Scientist: What surface does the binder cover?

Colleague: A patch of strands and adjoining loops on a DUF6984 domain-containing protein from Acinetobacter vivianii, mixing greasy side chains with many acidic ones. All structures and outcomes here are model predictions, unverified by experiment.

Scientist: The target sequence is: MKRLLKSGEKDFIFSMLDKINRKDYLSKIFDLVYVNEANDGGMGGLTFFIENNSDFDRSFGEVLVSVEFYDFDKIKVIATLNLDNKNQLYELDIFKVDFSPLSHPLDNSYRIERILD

The starting minibinder, our first parent, is: NEDDEERSNEADFEFIEEIASIFAEVLERIKKLSPDGDDELKKEVLESFKEIEELMKLIKEADDPRRRKILMYQLKKLVKITGRLLLELKESRR

Backbone model:
């Protein structure tokens, strides 16, 4: 179901973008961004909607940034921010390595341990 | 940007090694499941493992960084689907 990006999610994505000096994506995107929650078993993944992208099928284009953090249950989580084939924000991929749900909503209570590039 | 490409390749291989470790543990659990139960779900899981192994091989063999990134994306999607099937299988067999 389409919804607005939550403030915690925005904060976490900002932290990811800050790691690669790309805060400019945040200012361009967040005024217009709706998301769907990914069907990923509650890991916290999101797909981004871009208005007026009507005539082209969106597909994965490029990884913008990937980071590693740990959930409160100590399980490794990899968050990856992906761009589409037109270089627009496409997806936040959350991969918790034991496939269980994220134990806390995505926000800056999670500390990014390192960039995976 | 040869240094940037080298660092990206290292991150991809670290992810593949992590996935390999996870699947080794999961395969051990599947072998210990009762032979009774939902054979169709177990079959789906084993087929997914085959596809994942093929993707990992293709990623390791790929020379083109763009192709490798696309394969890594596909791998991540397939791994998440497989993980959810495993959780469903675990719940059905207790």

How does predicted affinity change with F15Y?

Colleague: It holds steady, so the parent stays. Binder Phe15, on helix 1, has no stable contact in this design, and tyrosine only grazes target Phe95. Binder Val79 also slips off Phe95.

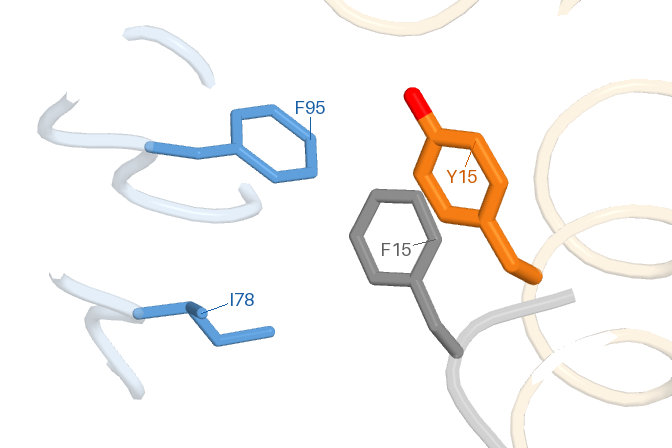
F15Y beside target Ile78 and Phe95, with the old side chain gray, the new one orange and target residues blue. In every panel, a dashed line is a polar contact in that particular model; the discussion ignores those that don't recur across predictions.

Scientist: Would K69Y/Y73L make it hold on more firmly?

Colleague: No, far less firmly, by prediction. On helix 3, binder Lys69 pairs with target Glu62, while Tyr73 rests on target Phe60 and hydrogen-bonds to Glu91. The variant has no reliable pose. Leucine cannot make that hydrogen bond, but either edit could be responsible.

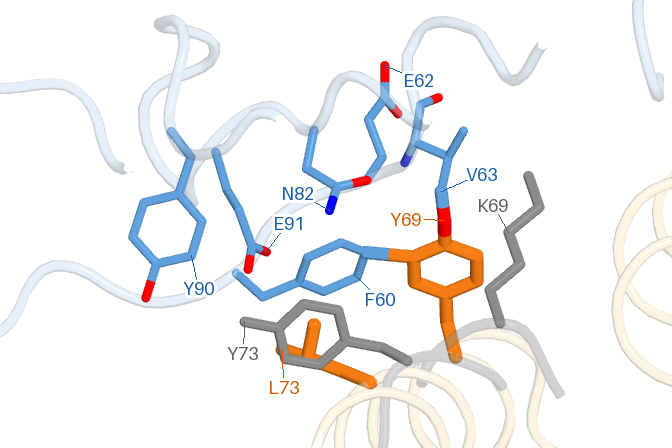
K69Y/Y73L near target Phe60, Glu62 and Glu91.

Scientist: Verdict on V26L/L87Y?

Colleague: Predicted beneficial, and this becomes the parent. Binder Val26 has no lasting contact, whereas the longer leucine reaches target Phe99. Binder Tyr87 keeps leucine's contact with Phe99 and extends to Ser100 and Pro101. Fuller coverage of that loop plausibly helps, though the credit can't be divided.

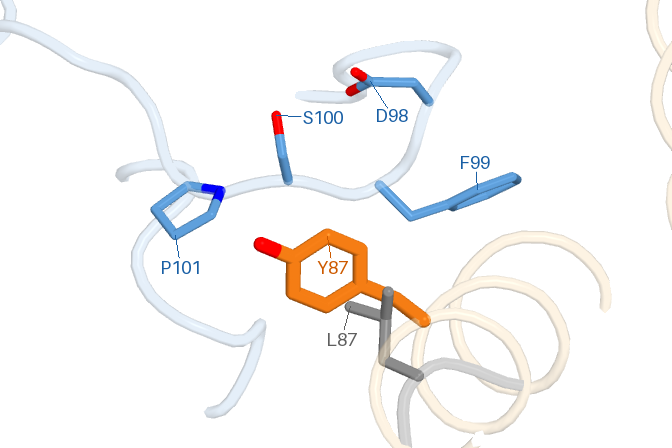
L87Y by target Phe99, Ser100 and Pro101.

Scientist: E18Q/G83A: gain, loss or wash?

Colleague: A large predicted loss, with no dependable pose. Glutamine removes the charge behind binder Glu18's salt bridge to target Lys76. Alanine adds a methyl where binder Gly83 brushes target Phe99, possibly crowding it. This round can't separate the two.

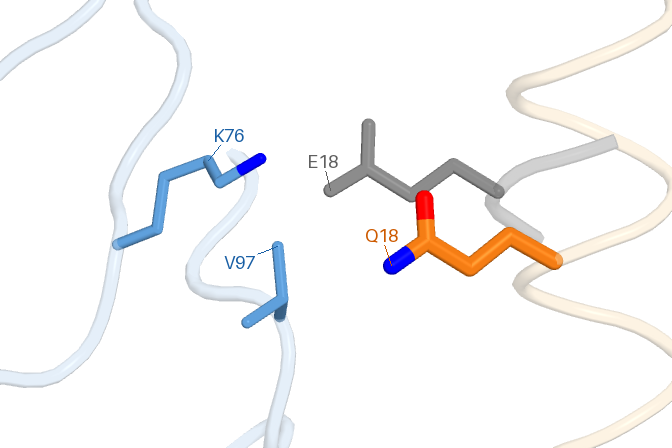
E18Q near target Lys76 and Val97.

Scientist: Does E18D give the target a stronger partner?

Colleague: No, an equivalent one in the model. The shorter aspartate loses the bridge to target Lys76 at no apparent cost. That casts suspicion on G83A in the previous round, without proving it.

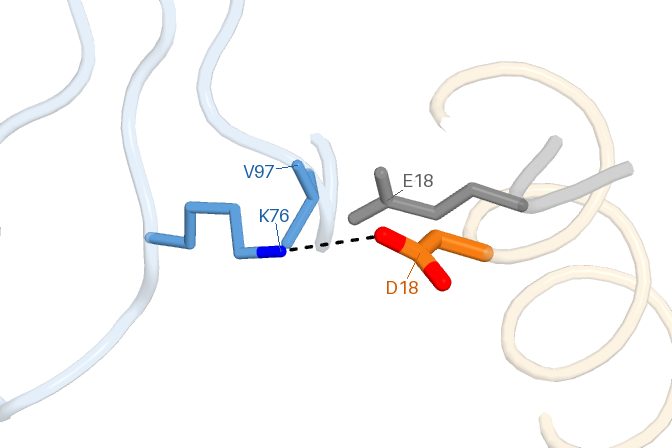
E18D near target Lys76 and Val97.

Scientist: Suppose we introduce R84G. What happens to binding?

Colleague: It is expected to weaken. Binder Arg84 lies across target Asp40, Gly41 and Met43 and hydrogen-bonds to the backbone of Phe99. Glycine merely skims Phe99, and binder Lys77 and Val79 lose contacts too. Glycine may also loosen helix 3.

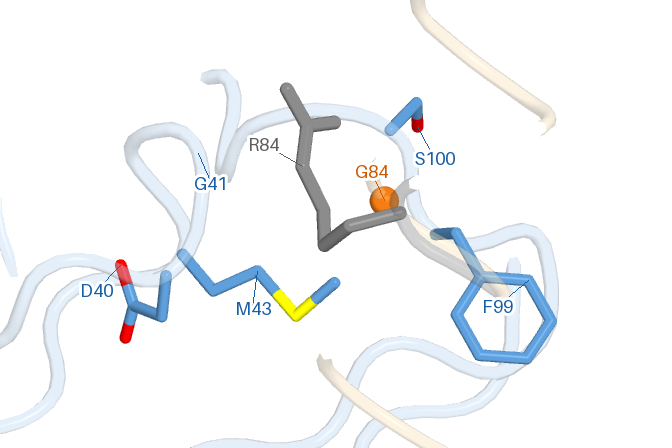
R84G among target Asp40, Gly41, Met43 and Phe99.

Scientist: What does E18R/F23N do to predicted affinity?

Colleague: It stays level. The binder gives up both Glu18's bridge to target Lys76 and Phe23's packing against target Phe99, and neither replacement finds a stable partner. Both contacts seem dispensable in this parent.

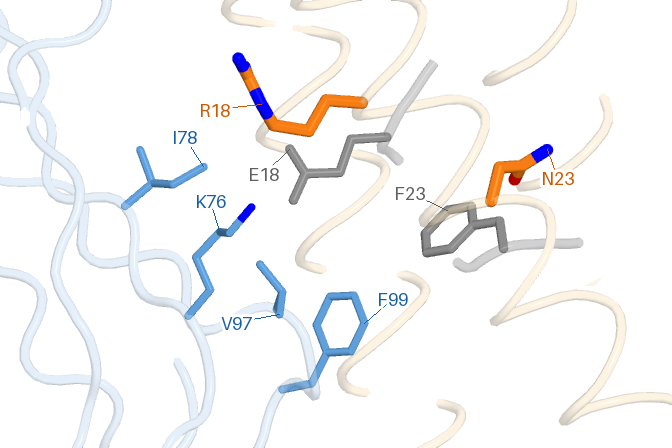
E18R/F23N near target Lys76, Val97 and Phe99.

Scientist: Would the grip be firmer with A11R/K69E?

Colleague: No, about as firm, the model suggests. Binder position 11 trades a glancing touch of target Asp117 for one of Leu116. Binder Lys69 now only grazes target Phe60 and Glu62; glutamate settles against both and hydrogen-bonds to the Val63 backbone. Meanwhile binder Ile70 gains Phe60 and Lys80 loses target Phe95, so the changes may cancel.

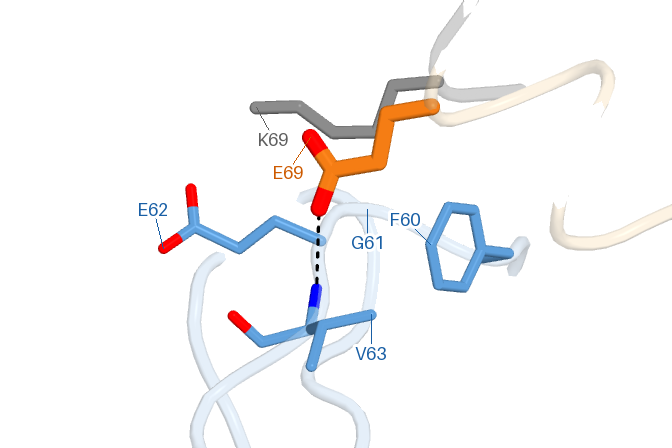
K69E beside target Phe60, Glu62 and Val63.

Scientist: Your verdict on K76E/Y87Q?

Colleague: Predicted neutral. The binder's own Lys76 hardly meets target Phe95; glutamate leans on it but sits near the like-charged Asp93. Binder Gln87 gives up most of tyrosine's contact with target Phe99 through Pro101. Tyrosine thus looks replaceable, unless the other edit compensates.

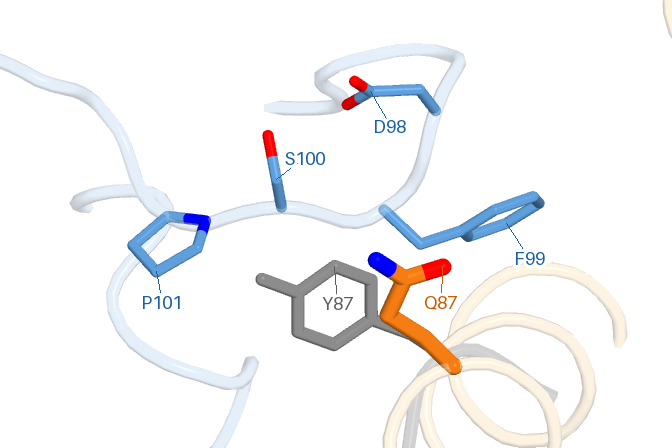
Y87Q by target Asp98, Phe99, Ser100 and Pro101.

Scientist: Is I19V a gain, a loss or a wash?

Colleague: A predicted wash. Binder Ile19 sits against target Phe95, and valine, one carbon smaller, preserves that hydrophobic contact.

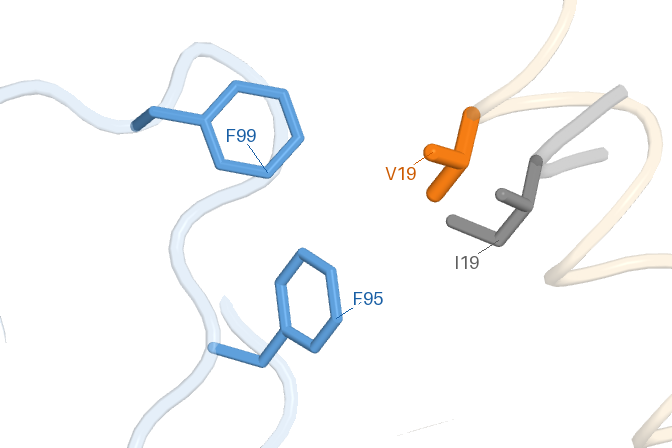
I19V near target Phe95 and Phe99.

Scientist: Does Y73K make a stronger partner than the parent?

Colleague: No, a weaker one, by prediction. Binder Lys73 still touches target Phe60 and turns tyrosine's hydrogen bond with Glu91 into a salt bridge. But binder Lys77 loses its bridges to target Glu91 and Asp93, and Lys80 its bridge to Asp40. Perhaps the new charge competes with its neighbours, or a ring suits Phe60 better.

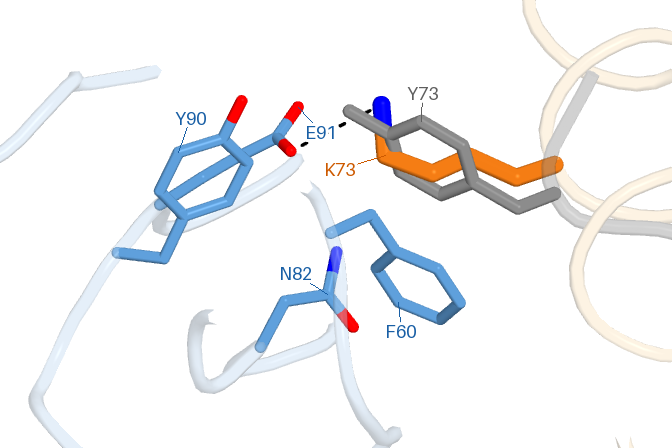
Y73K near target Phe60 and Glu91.

Scientist: Suppose A62V/K69A goes in?

Colleague: Little change in binding is expected. Binder position 62, in a loop, has no stable target contact either way. Ala69 keeps a faint touch of target Phe60, which binder Ile70 now packs against. Lysine appears unnecessary at 69.

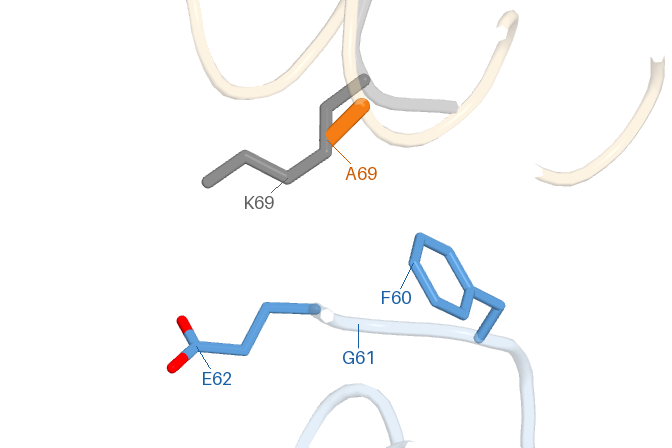
K69A near target Phe60, Gly61 and Glu62.

Scientist: How does predicted affinity respond to V79I/K80A?

Colleague: It rises, and both edits carry forward. Binder Val79 touches target Phe95; the larger isoleucine spans Phe95 and Phe99. Binder Ala80 keeps only packing on target Asp40, shedding lysine's salt bridges to Asp40 and Asp93, its backbone bond to Ile94, and its contacts with Met43 and Phe95. Elsewhere, binder Ala11, Glu18 and Lys76 gain packing, while Tyr87 leaves Phe99 and Ser100. A snugger fit may outweigh the lost charge pairs, but neither edit is tested alone.

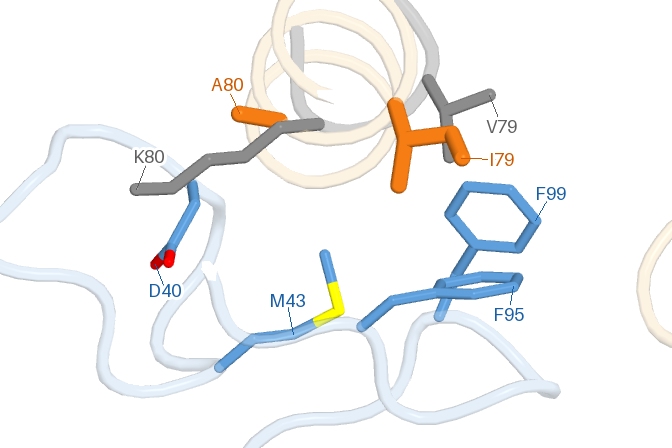
V79I/K80A near target Asp40, Met43, Phe95 and Phe99, with the old binder overlaid on the new pose.

Scientist: Would Y73H tighten the hold?

Colleague: Yes, the predicted hold is firmer, and this becomes the parent. Like tyrosine, binder His73 rests on target Phe60 and hydrogen-bonds to Glu91, though it no longer packs against that glutamate. The contacts don't explain the gain; a smaller polar ring may simply fit better.

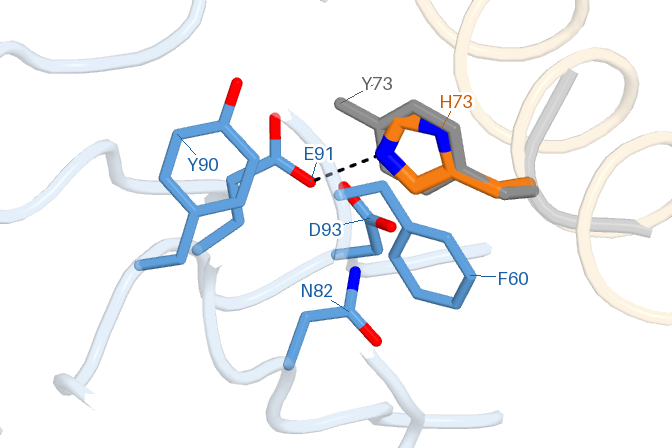
Y73H near target Phe60, Glu91 and Asp93.

Scientist: And the verdict on F15A?

Colleague: Strongly detrimental in the prediction. In this parent, binder Phe15 nestles against target Ile78 and Phe95, and with alanine no convincing pose emerges. The ring seems to have become an anchor, despite its lack of stable contact at the start.

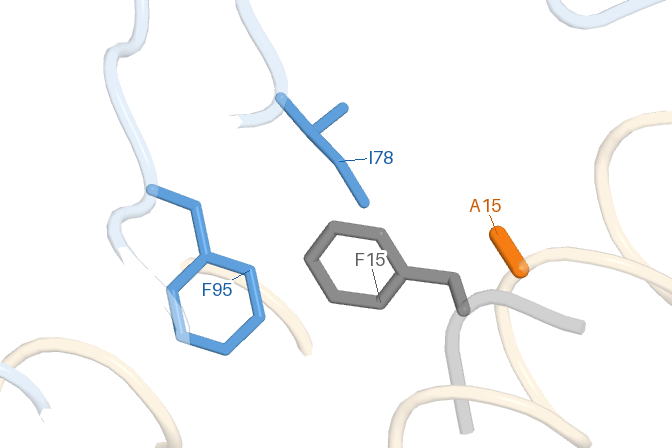
F15A beside target Ile78 and Phe95.

Scientist: Gain, loss or wash for A11L/A80Q?

Colleague: A large predicted loss. Binder position 11 moves from target Asp117 to Leu116. Binder Gln80 leaves alanine's spot on target Asp40, hydrogen-bonding to Asp93 and touching Phe95. The pose shifts, and binder Lys76 loses target Thr80 and Asp93. Added bulk may displace the helices, though either edit could be the cause.

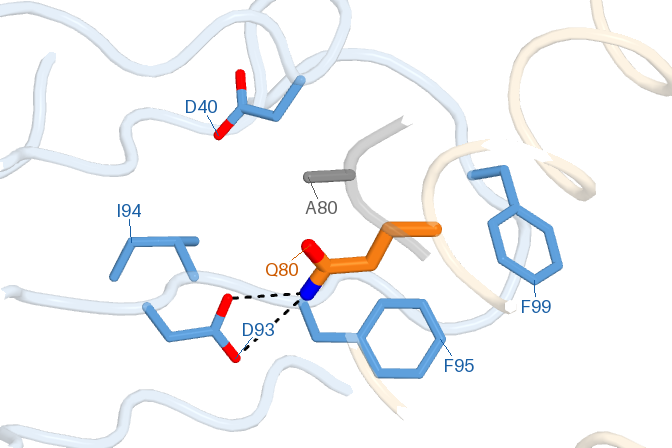
A80Q among target Asp40, Asp93 and Phe95.

Scientist: Which design is best overall?

Colleague: The one carrying V26L/Y73H/V79I/K80A/L87Y, predicted to bind far better than the start, with a confidently modelled interface.

Its sequence is: NEDDEERSNEADFEFIEEIASIFAELLERIKKLSPDGDDELKKEVLESFKEIEELMKLIKEADDPRRRKILMHQLKKLIAITGRLLYELKESRR

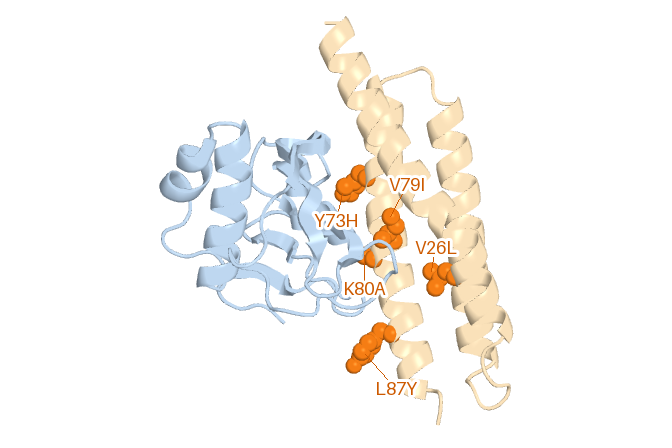
The final complex, with the target pale blue, the binder pale orange and side chains that differ from the start as orange spheres.

Scientist: So what does this target want from a binder?

Colleague: The predictions favor hydrophobic cover for target Ile78, Phe95 and Phe99: an aromatic ring at binder position 15, isoleucine or valine at 19, and Leu26 and Ile79, though those last two each arrive with another edit. At 73 they favor a compact ring that meets target Phe60 and hydrogen-bonds to Glu91, with binder Lys77 nearby pairing with Glu91 and Asp93. Binder Arg84 is worth keeping against the loop around target Asp40. Positions 18 and 69 accept varied charges in the parents tested.

They argue against alanine at 15, lysine at 73 and glycine at 84. More tentatively, since the evidence comes from paired edits, they favor keeping Ala80 and Gly83 small and avoiding leucine at 73.